# An antibody Fv against a DUF306 domain-containing protein

The surface this binder covers is a patchwork of loops, short helices and strands, with hydrophobic side chains lying among charged ones. It belongs to a DUF306 domain-containing protein from Gammaproteobacteria. All structures and binding effects described here come from computation, and none has been measured.

Target sequence: MKYTLSSAALLALLIFLPSATAQDSGATPLVGSWGGPLVIGEDDLGLIFNITMADGEYSASMISDGLGIYGMPADRVSLRGLSLTVIIRRLDVEFTGTLRFDEAGEELLRIDASWFQGSEMVPVVLRPVE

Starting Fv: VH: EVQLVESGGGLVQPGGSLRLSCAASEFDVRNYYMSWVRQAPGKGLEWVSVIGVFSNAHYADSVKGRFTISRDNSKNTLYLQMNSLRAEDTGVYYCARLYNMALAYWGQGTLVTVSS VL: DIQMTQSPSSLSASVGDRVTITCQASQDIGDSLNWYQQKPGKAPKLLIFDAYNLQTGVPSRFSASGSGTDFTFTISSLQPEDIATYYCHQDSRLTSTFGQGTRLEIK

In silico complex, binder last:
């Protein structure tokens, strides 16, 4: 499920990221399931975030088969412009990413992110999961 | 089918050292959070340590600086190196594999006695 | 560290009784609380994870509720095989902690 962003003028597009928060009480482009590899050493442990929205606030639940995690809620999910932050205190994890839209700005294609845990960083790319 | 078998417990004098082993089967230790939990005779459970996928370790304050959790992925074995042992370290030591960070799979434990 | 306080420390009840054990966290842990059963001479067994989810194979007479700082564990109809010590356990951080335990005996 994807939202179409207005293709208005370039200046409006820069300010329009706050205007993309112009209230539509329906689903945002970020709401949904996002999956990709979580590669540590030679192993892909897998990563899925199920992201929801309620009362103007995002929530996320994490699945990673390789970590033995099958629905761990995030402690914080925040989106500031195109910057996504997910905090999972149980694992000492900070996940930070950038939302990447298509050239028209209409479809959210992926999240280019970093998984920070302790002093370690793992790059992660998340894409929609059907 | 997940199995965890602890070994290496025994009698040791205060100030001594001991290394516990936990042999795992039906899963790779490198891919899971794993913990040590201990229980003094007649007492409750005390979490001791956890190791994560980057071999990042965390310890209870009571053992920090004296105990080291580690693993050998080629032997599929978790270890607890216990140094500067004290009488209050006496107890049964369990290893466990985590599921959603809960202690879902447990070994049967190995007894450590620290006594003069 | 997050401190976990269980009540009561011990409890005697008859077969068929409803048994309630409580656990209080020293700070908000959300739903990050688990319940374990330990029979004499045996390793602990996970019964309930994430505050209220029953582990596979655990009888439905066991249940739990709560969130934040106050948690409740219930056996709806006590059976002879439920003689054990019960522990709560918080895992809201990698440095997890147990409650002191509740010894349950049959009258």
């Amino acid at each position: 499920m994807k939202y179409t962003l207005s293709s208005a003028a370039l200046l409006a597009l820069l300010i329009f990221l706050p205007s993309a928060t112009a209230q539509d009480s329906g689903a945002t482009p970020l709401v949904g399931s996002w999956g990709g590899p979580l590669v540590i050493g030679e192993d892909d442990l897998g990563l899925i975030f199920n992201i929801t929205m309620a009362d103007g606030e995002y929530s996320a639940s994490m699945i990673s088969d390789g970590l033995g995690i099958y629905g761990m809620p995030a402690d914080r999910v925040s989106l500031r412009g195109l910057s996504l932050t997910v905090i999972i205190r149980r694992l000492d994890v900070e996940f930070t990413g950038t939302l990447r839209f298509d050239e028209a700005g209409e479809e959210l294609l992926r999240i280019d992110a970093s998984w920070f845990q302790g002093s370690e960083m793992v790059p992660v790319v998340l894409r929609p999961v059907e | 089918e997940v199995q965890l078998v602890e070994s290496g417990g025994g009698l040791v004098q205060p100030g001594g050292s001991l290394r516990l082993s936990c042999a795992a089967s039906e899963f790779d230790v490198r891919n899971y959070y794993m913990s040590w939990v201990r229980q003094a005779p007649g007492k409750g459970l005390e979490w001791v340590s956890v190791i994560g996928v980057f071999s990042n370790a965390h310890y209870a304050d009571s053992v920090k600086g004296r105990f080291t959790i580690s693993r050998d992925n080629s032997k599929n074995t978790l270890y607890l190196q216990m140094n500067s042992l004290r009488a209050e370290d006496t107890g049964v030591y369990y290893c466990a594999r985590l599921y959603n960070m809960a202690l879902a799979y447990w070994g049967q434990g190995t007894l450590v006695t620290v006594s003069s | 560290d997050i401190q976990m306080t269980q009540s009561p420390s011990s409890l005697s009840a008859s077969v068929g009784d409803r048994v309630t054990i409580t656990c209080q966290a020293s700070q908000d842990i959300g739903d990050s609380l688990n319940w374990y059963q330990q029979k004499p001479g045996k390793a602990p067994k996970l019964l309930i994870f994430d505050a209220y989810n029953l582990q596979t194979g655990v009888p439905s007479r066991f249940s739990a509720s709560g969130s934040g700082t106050d948690f409740t564990f219930t056996i709806s109809s006590l059976q002879p095989e439920d003689i054990a010590t019960y522990y709560c356990h918080q895992d809201s951080r990698l440095t997890s902690t147990f409650g002191q335990g509740t010894r349950l005996e049959i009258k």

Heavy-chain residues carry the prefix H:, light-chain residues L:, and target residues none. Numbering is sequential along each chain and follows no antibody convention. Each mutant is built on, and compared with, the best design so far, called the template.

## The helical arginines and the CDR-H1 edge

How would binding shift if the starting design took on L:D50N, L:D91S and L:R93K?

Result: It is predicted to weaken greatly. In the template, L:Asp50 and L:Asp91 both form salt bridges with Arg90, while L:Arg93 sits near the like charge of Arg89. The mutant has no reliable modelled pose. Removing both acids while keeping a positive charge at L:93 plausibly leaves little to attract these arginines.

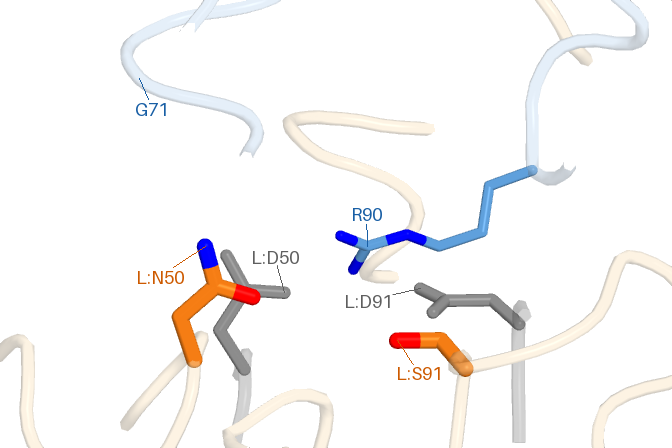
L:D50N and L:D91S near Gly71 and Arg90, with old side chains gray, new ones orange and target residues blue. These views use one predicted model apiece and draw its polar contacts as dashes; only those that persist from model to model count as bonds in the text.

Does the mutant with H:N31F and L:D91Y retain less affinity than the template?

Result: Yes, it is predicted to retain less. H:Asn31 rests against Leu45, and L:Asp91 pairs with Arg90. Aromatic rings may crowd these sites, and one salt bridge is forfeited, but the mutant cannot be placed well enough to tell which matters.

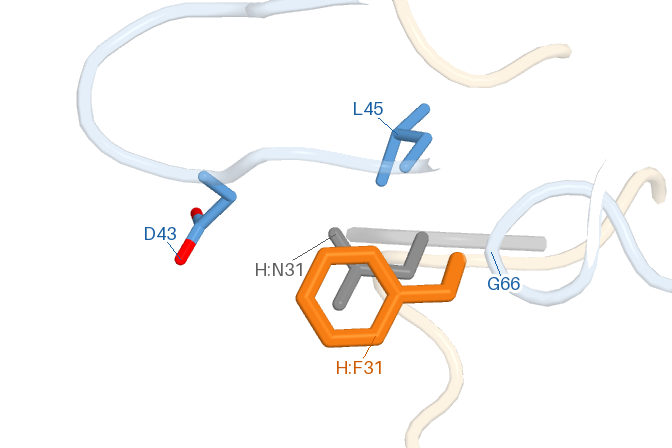
H:N31F beside Asp43, Leu45 and Gly66.

## CDR-H2 and the hydrophobic patch

Would H:V53E with H:F54Q make a stronger or a weaker candidate?

Result: Weaker, the prediction suggests. H:Val53 lies against Ile40 and Leu67, and H:Phe54 against Ile40, Gln117, Glu120 and Val122. No dependable pose emerges, but burying a charge and an amide on this largely greasy patch would probably cost more in lost hydration than it repays.

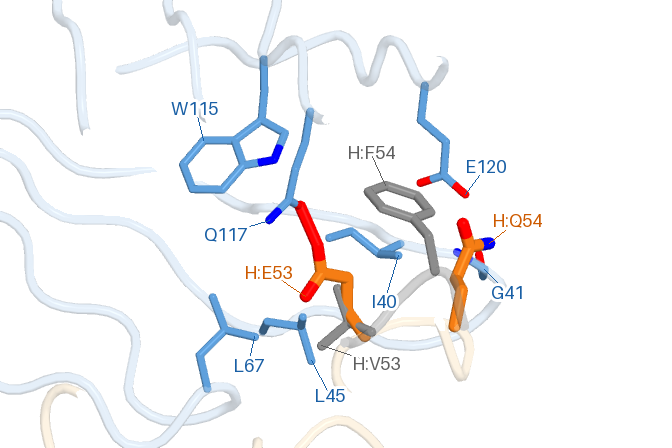
H:V53E and H:F54Q among Ile40, Leu67, Trp115, Gln117 and Glu120.

Would H:Y32H, H:F54Y and H:N100W tighten or loosen the grip?

Result: Loosen it, and by a large predicted margin. In the template, H:Tyr32 touches Gly68, H:Phe54 covers the patch, and H:Asn100 hydrogen-bonds to the backbone of Gly68 and Tyr70. Tryptophan may be too bulky for that loop, though with the mutant's placement uncertain, any of the swaps could be responsible.

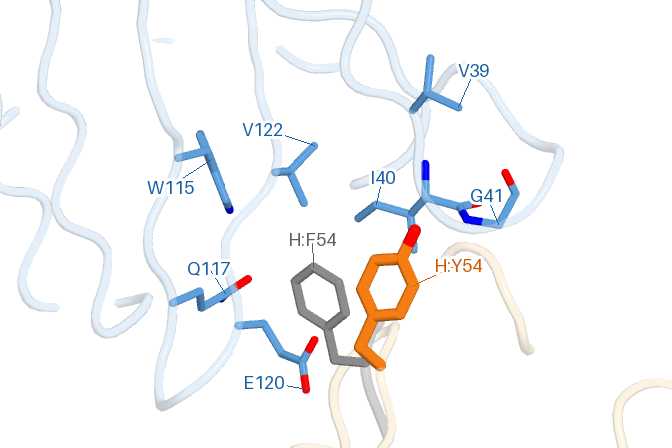
H:F54Y laid onto the template's pose, near Ile40, Trp115, Gln117, Glu120 and Val122.

How would binding shift with H:Y33F and H:V53I?

Result: It would likely weaken sharply, according to the model. H:Tyr33 leans on Leu91 and hydrogen-bonds to Gln117, while H:Val53 meets Ile40 and Leu67. Both swaps look conservative, yet no convincing pose survives. Phenylalanine lacks tyrosine's hydroxyl, making the loss of that hydrogen bond a reasonable suspect.

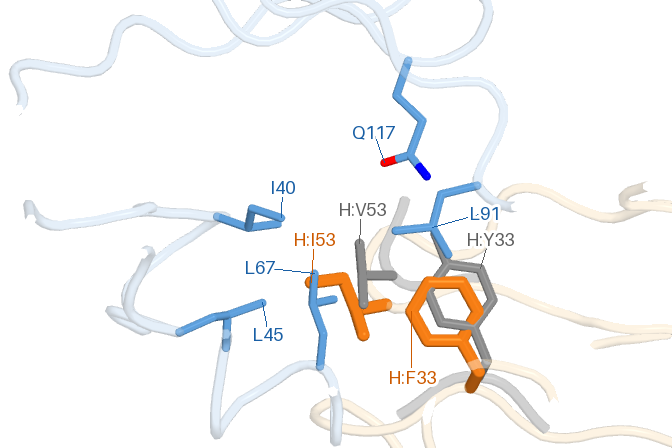
H:Y33F and H:V53I laid onto the template's pose, near Ile40, Leu67, Leu91 and Gln117.

Does the mutant with H:V53I, H:F54L and H:N100Q retain less affinity than the template?

Result: No, it is predicted to hold more, and it becomes the template. H:Ile53 keeps Ile40 and Leu67 and also reaches Trp115. H:Leu54 gives up Ile40 but adds Met121 and a backbone hydrogen bond to Gln117. The longer H:Gln100 keeps the bonds to Gly68 and Tyr70, adds one to the Gly71 backbone, and bonds to Arg90 through its own backbone.

Elsewhere, H:Asn31 gains a hydrogen bond to Asp43 and H:Tyr33 meets Leu67, while H:Met101 leaves Met72. The swaps share the credit, but isoleucine is evidently acceptable at H:53, which strengthens the suspicion about H:Y33F.

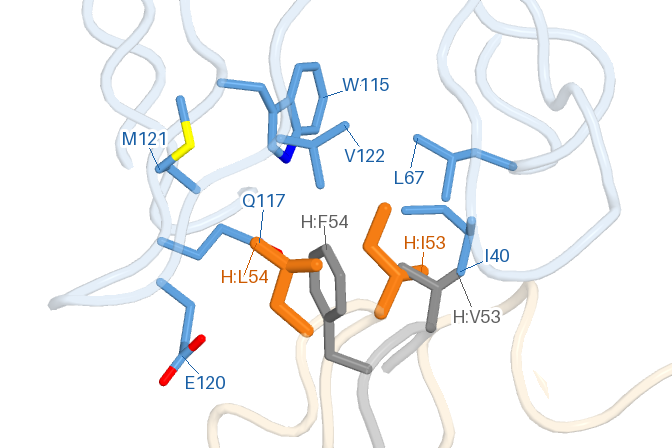
H:V53I and H:F54L with Ile40, Leu67, Trp115, Gln117, Met121 and Val122.

## CDR-H1, CDR-H3 and the target's loops

Would H:R30K with L:S32A make a stronger or a weaker candidate?

Result: Stronger, by prediction, so both swaps enter the template. H:Lys30 preserves the arginine's salt bridge with Asp43 but loses its contact with Ile40. L:Ala32 still rests on Arg90, without serine's hydrogen bond, and H:Gln100 also loses its bond to Arg90. These losses do not explain the improvement.

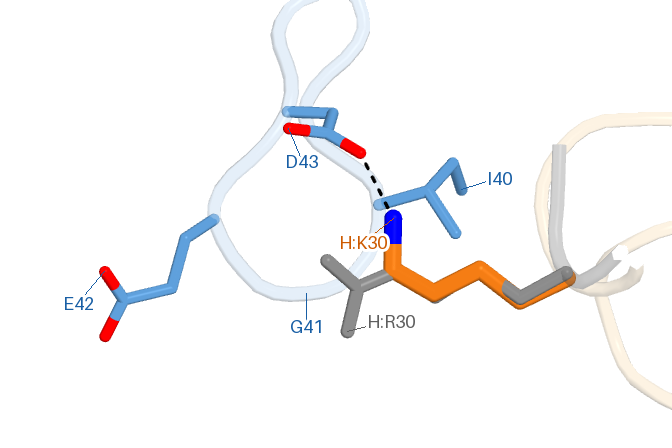
H:R30K beside Ile40, Gly41, Glu42 and Asp43.

Would H:Y33M and H:Y99P tighten or loosen the grip?

Result: The modelled grip loosens greatly. H:Met33 still touches Leu91, but loses tyrosine's contact with Leu67 and its hydrogen bonds to Gln117 and the Leu91 backbone. H:Tyr99 lies against Gly68 and Tyr70, whereas proline only grazes Leu67 and Ile69. Neighbouring H:Gln100 loses its backbone bond to Gly68, perhaps because proline constrains the loop.

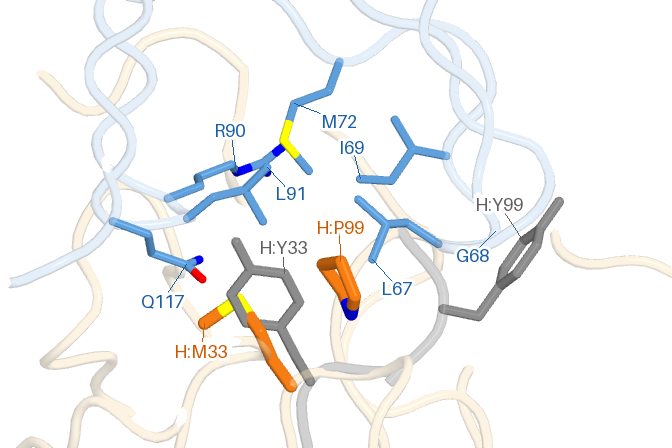
H:Y33M and H:Y99P near Leu67, Gly68, Ile69, Leu91 and Gln117.

How would binding shift with H:L54K, H:Y99F and H:Q100M?

Result: A steep decline is predicted, with no trustworthy pose. Lysine brings a charge to where H:Leu54 meets Met121 and Val122. Phenylalanine keeps the ring that H:Tyr99 sets against Tyr70, but methionine lacks the amide that H:Gln100 offers the backbone of Tyr70 and Gly71. Both the patch and the loop may therefore be poorly matched.

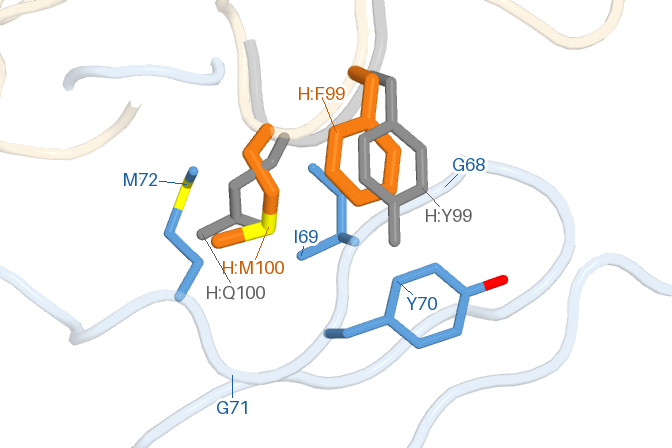
H:Y99F and H:Q100M along the loop from Gly68 to Met72.

Does the mutant with H:D28N, L:F49W and L:N53I retain less affinity than the template?

Result: Yes, far less is expected. H:Asn28 removes a like-charge pairing with Asp43 and scarcely contacts it. However, framework residue L:Phe49 rests on Tyr70 and L:Asn53 hydrogen-bonds to it, and neither replacement keeps steady contact with the target. H:Gln100 also loses its bonds to Gly68 and Gly71. A weaker hold on this loop seems to outweigh any relief of repulsion.

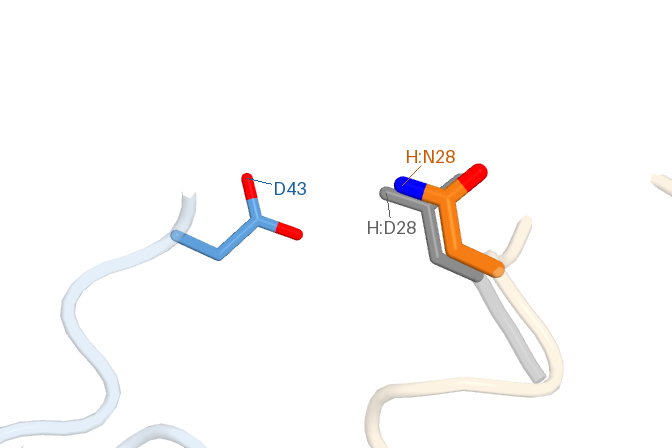
H:D28N beside Asp43.

Would H:K30R with H:Y33G make a stronger or a weaker candidate?

Result: Much weaker, it seems from the prediction, and without a settled pose. Arginine at H:30 has already bridged to Asp43 in earlier templates, just as lysine does. The likelier cause is glycine, which removes the whole side chain linking H:Tyr33 to Leu67, Leu91 and Gln117.

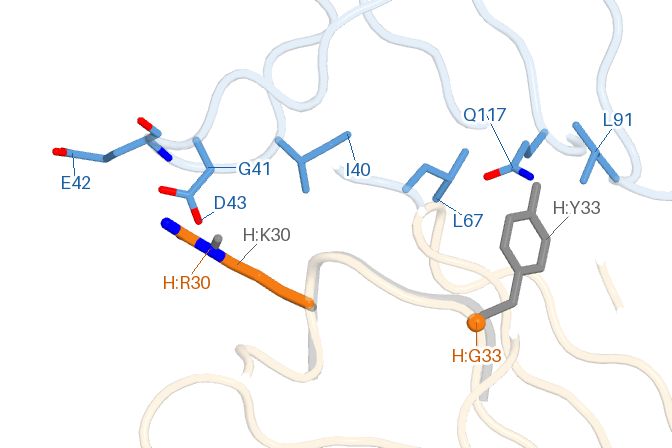
H:K30R and H:Y33G laid onto the template's pose, near Asp43, Leu67, Leu91 and Gln117.

Would H:Y33N and L:N53Y tighten or loosen the grip?

Result: Loosen it greatly, in the prediction, leaving the pose unresolved. Asparagine can form hydrogen bonds, but is probably too short to span the leucines and Gln117 as H:Tyr33 does. The light-chain swap also puts a large ring where L:Asn53 bonds to Tyr70, so the two effects cannot be separated.

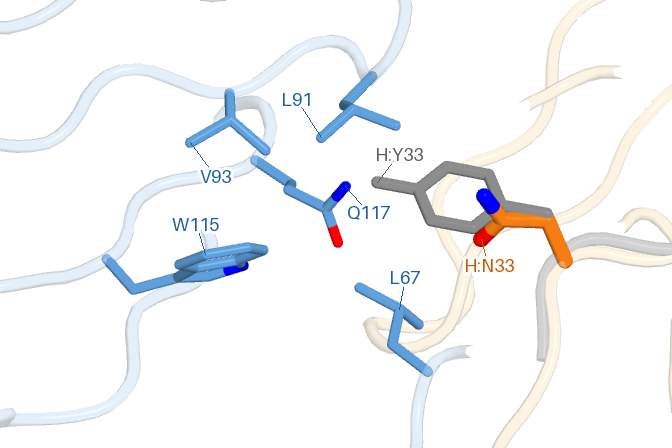
H:Y33N laid onto the template's pose, near Leu67, Leu91, Trp115 and Gln117.

## The strands and the rim

How would binding shift with H:L54F and H:H58F?

Result: It is predicted to weaken greatly. Restoring H:Phe54 recovers Ile40 but gives up Met121 and the backbone bond to Gln117. H:Phe58 merely rests against Asp92, where histidine makes a hydrogen bond. Covering a carboxylate with a nonpolar ring may be costly, and H:Asn31 and H:Tyr32 also lose their contacts with Leu45 and Leu67, respectively.

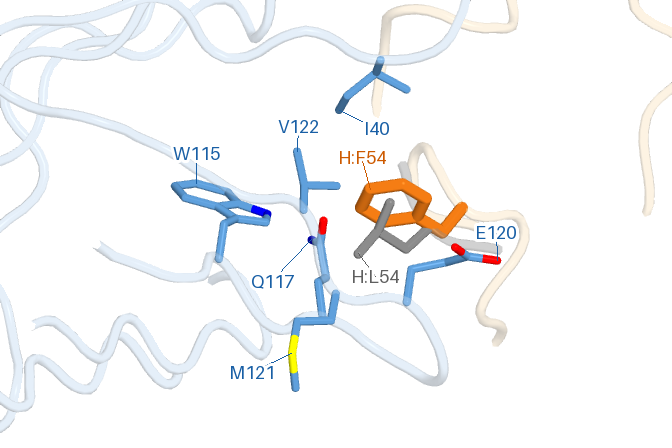
H:L54F among Ile40, Gln117, Glu120, Met121 and Val122.

Does the mutant with H:K30R and H:Y99D retain less affinity than the template?

Result: No, its predicted affinity is higher, and both swaps are carried forward. H:Asp99 gives up tyrosine's contact with Gly68, but stays against Tyr70 and now hydrogen-bonds to it. H:Arg30 lies on Ile40 instead of bridging to Asp43, which H:Asn31 now presses against. The new bond to Tyr70 is a plausible source of the gain, although neither swap is tested alone.

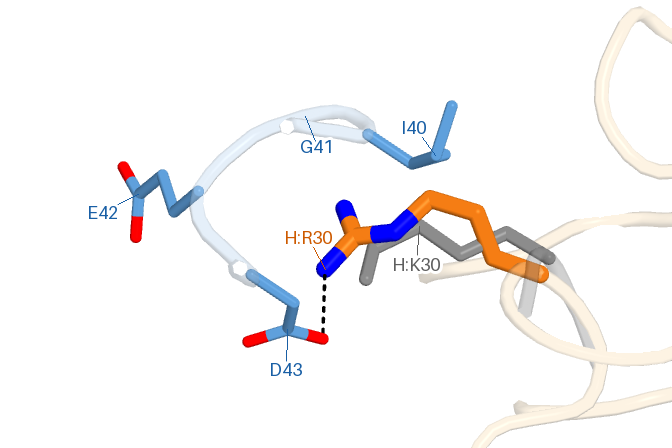
H:K30R beside Ile40, Gly41, Glu42 and Asp43.

Would H:L54M with L:L94Y make a stronger or a weaker candidate?

Result: Far weaker, as modelled. Like phenylalanine, H:Met54 touches Ile40 instead of Met121, and here H:Ile53 loses Trp115. L:Tyr94 keeps Asp92 and gains a backbone bond with Arg89, but abandons leucine's contact with Leu91. With H:Arg30 also leaving Ile40 and H:Met101 leaving Ile69, poorer hydrophobic packing is a likely explanation.

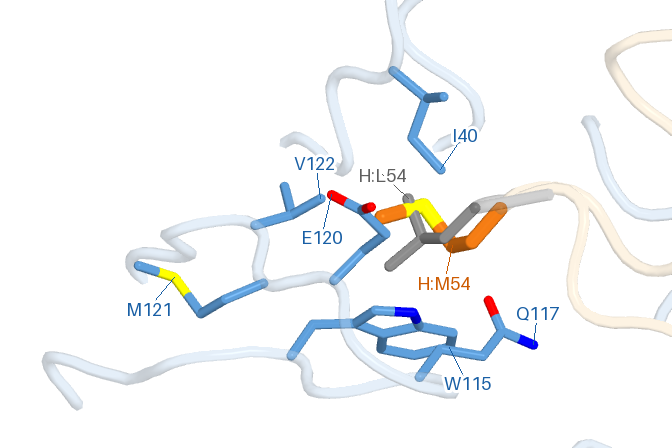
H:L54M among Ile40, Trp115, Gln117, Met121 and Val122.

Would H:S55G and L:D91S tighten or loosen the grip?

Result: Neither; predicted binding is about the same, and the template is kept. H:55 has no lasting target contact as either serine or glycine. L:Ser91 replaces the salt bridge to Arg90 with hydrogen bonds, and L:Arg93 no longer sits against Arg89. This suggests that serine can serve at L:91 while L:Asp50 remains, and that the first mutant's trouble involves its other swaps.

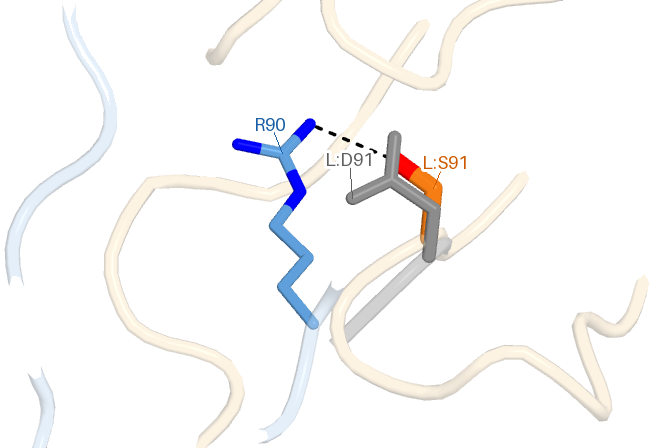
L:D91S beside Arg90.

How would binding shift with H:N31Y and H:L54K?

Result: It is expected to weaken greatly, and the mutant cannot be placed with confidence. H:Asn31 hydrogen-bonds to Asp43 and touches Leu45, a niche that may not admit a ring. Lysine again replaces H:Leu54, and nearby Glu120 apparently does not compensate for a charge beside Met121 and Val122.

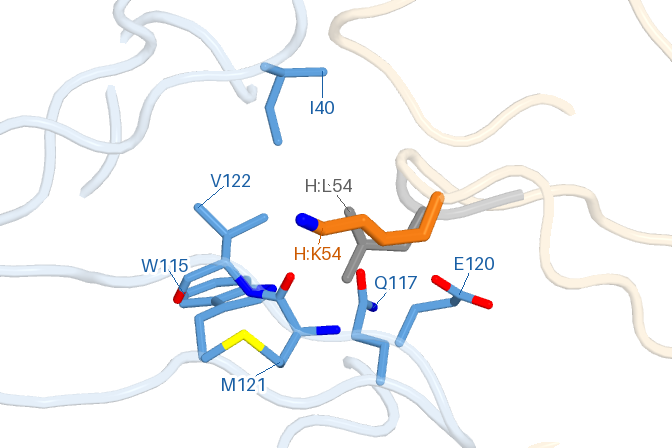
H:L54K laid onto the template's pose, near Ile40, Gln117, Glu120, Met121 and Val122.

## The whole interface

The best design is the template created by H:K30R and H:Y99D. It differs from the start by H:V53I, H:F54L, H:Y99D, H:N100Q and L:S32A, with H:30 back at arginine. Its predicted binding is far better than the starting design's, and its interface is modelled with confidence.

Final Fv: VH: EVQLVESGGGLVQPGGSLRLSCAASEFDVRNYYMSWVRQAPGKGLEWVSVIGILSNAHYADSVKGRFTISRDNSKNTLYLQMNSLRAEDTGVYYCARLDQMALAYWGQGTLVTVSS VL: DIQMTQSPSSLSASVGDRVTITCQASQDIGDALNWYQQKPGKAPKLLIFDAYNLQTGVPSRFSASGSGTDFTFTISSLQPEDIATYYCHQDSRLTSTFGQGTRLEIK

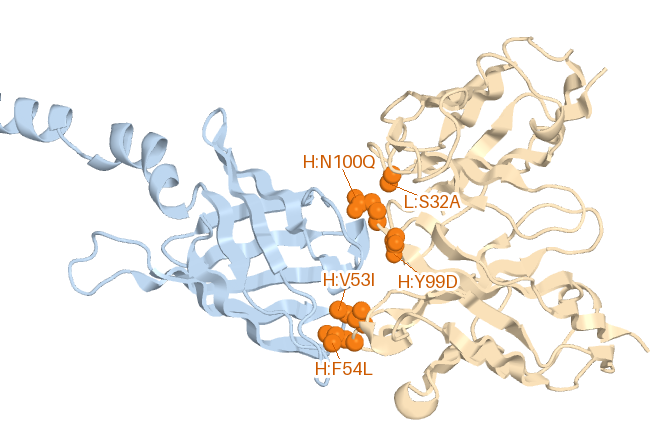
The final complex, with the target pale blue, the binder pale orange and side chains that differ from the start as orange spheres.

What does this target want from a binder? Every mutant combines swaps, so preferences at single positions are inferences.

On the hydrophobic surface, the predictions favor tyrosine at H:33, whose ring meets Leu67 and Leu91 while its hydroxyl can reach Gln117. They favor branched aliphatic side chains nearby: H:Ile53 against Ile40, Leu67 and Trp115, H:Leu54 against Met121 and Val122, and L:Leu94 against Leu91. H:Met101 adds contact with Ile69 and Leu91.

Around Tyr70, they favor polar partners: H:Asp99 and L:Asn53 for the tyrosine, and H:Gln100 for the loop's backbone, with L:Phe49 packed alongside. Arg90 is met by L:Asp50, a small L:Ala32, and either aspartate or serine at L:91. Asp43 suits H:Asn31, with arginine or lysine beside it at H:30.

The predictions argue against replacing H:Tyr33, putting charges at H:53 or H:54, placing rings at H:31, putting proline at H:99 or hydrophobic side chains at H:100, and taking away both of Arg90's acidic partners together.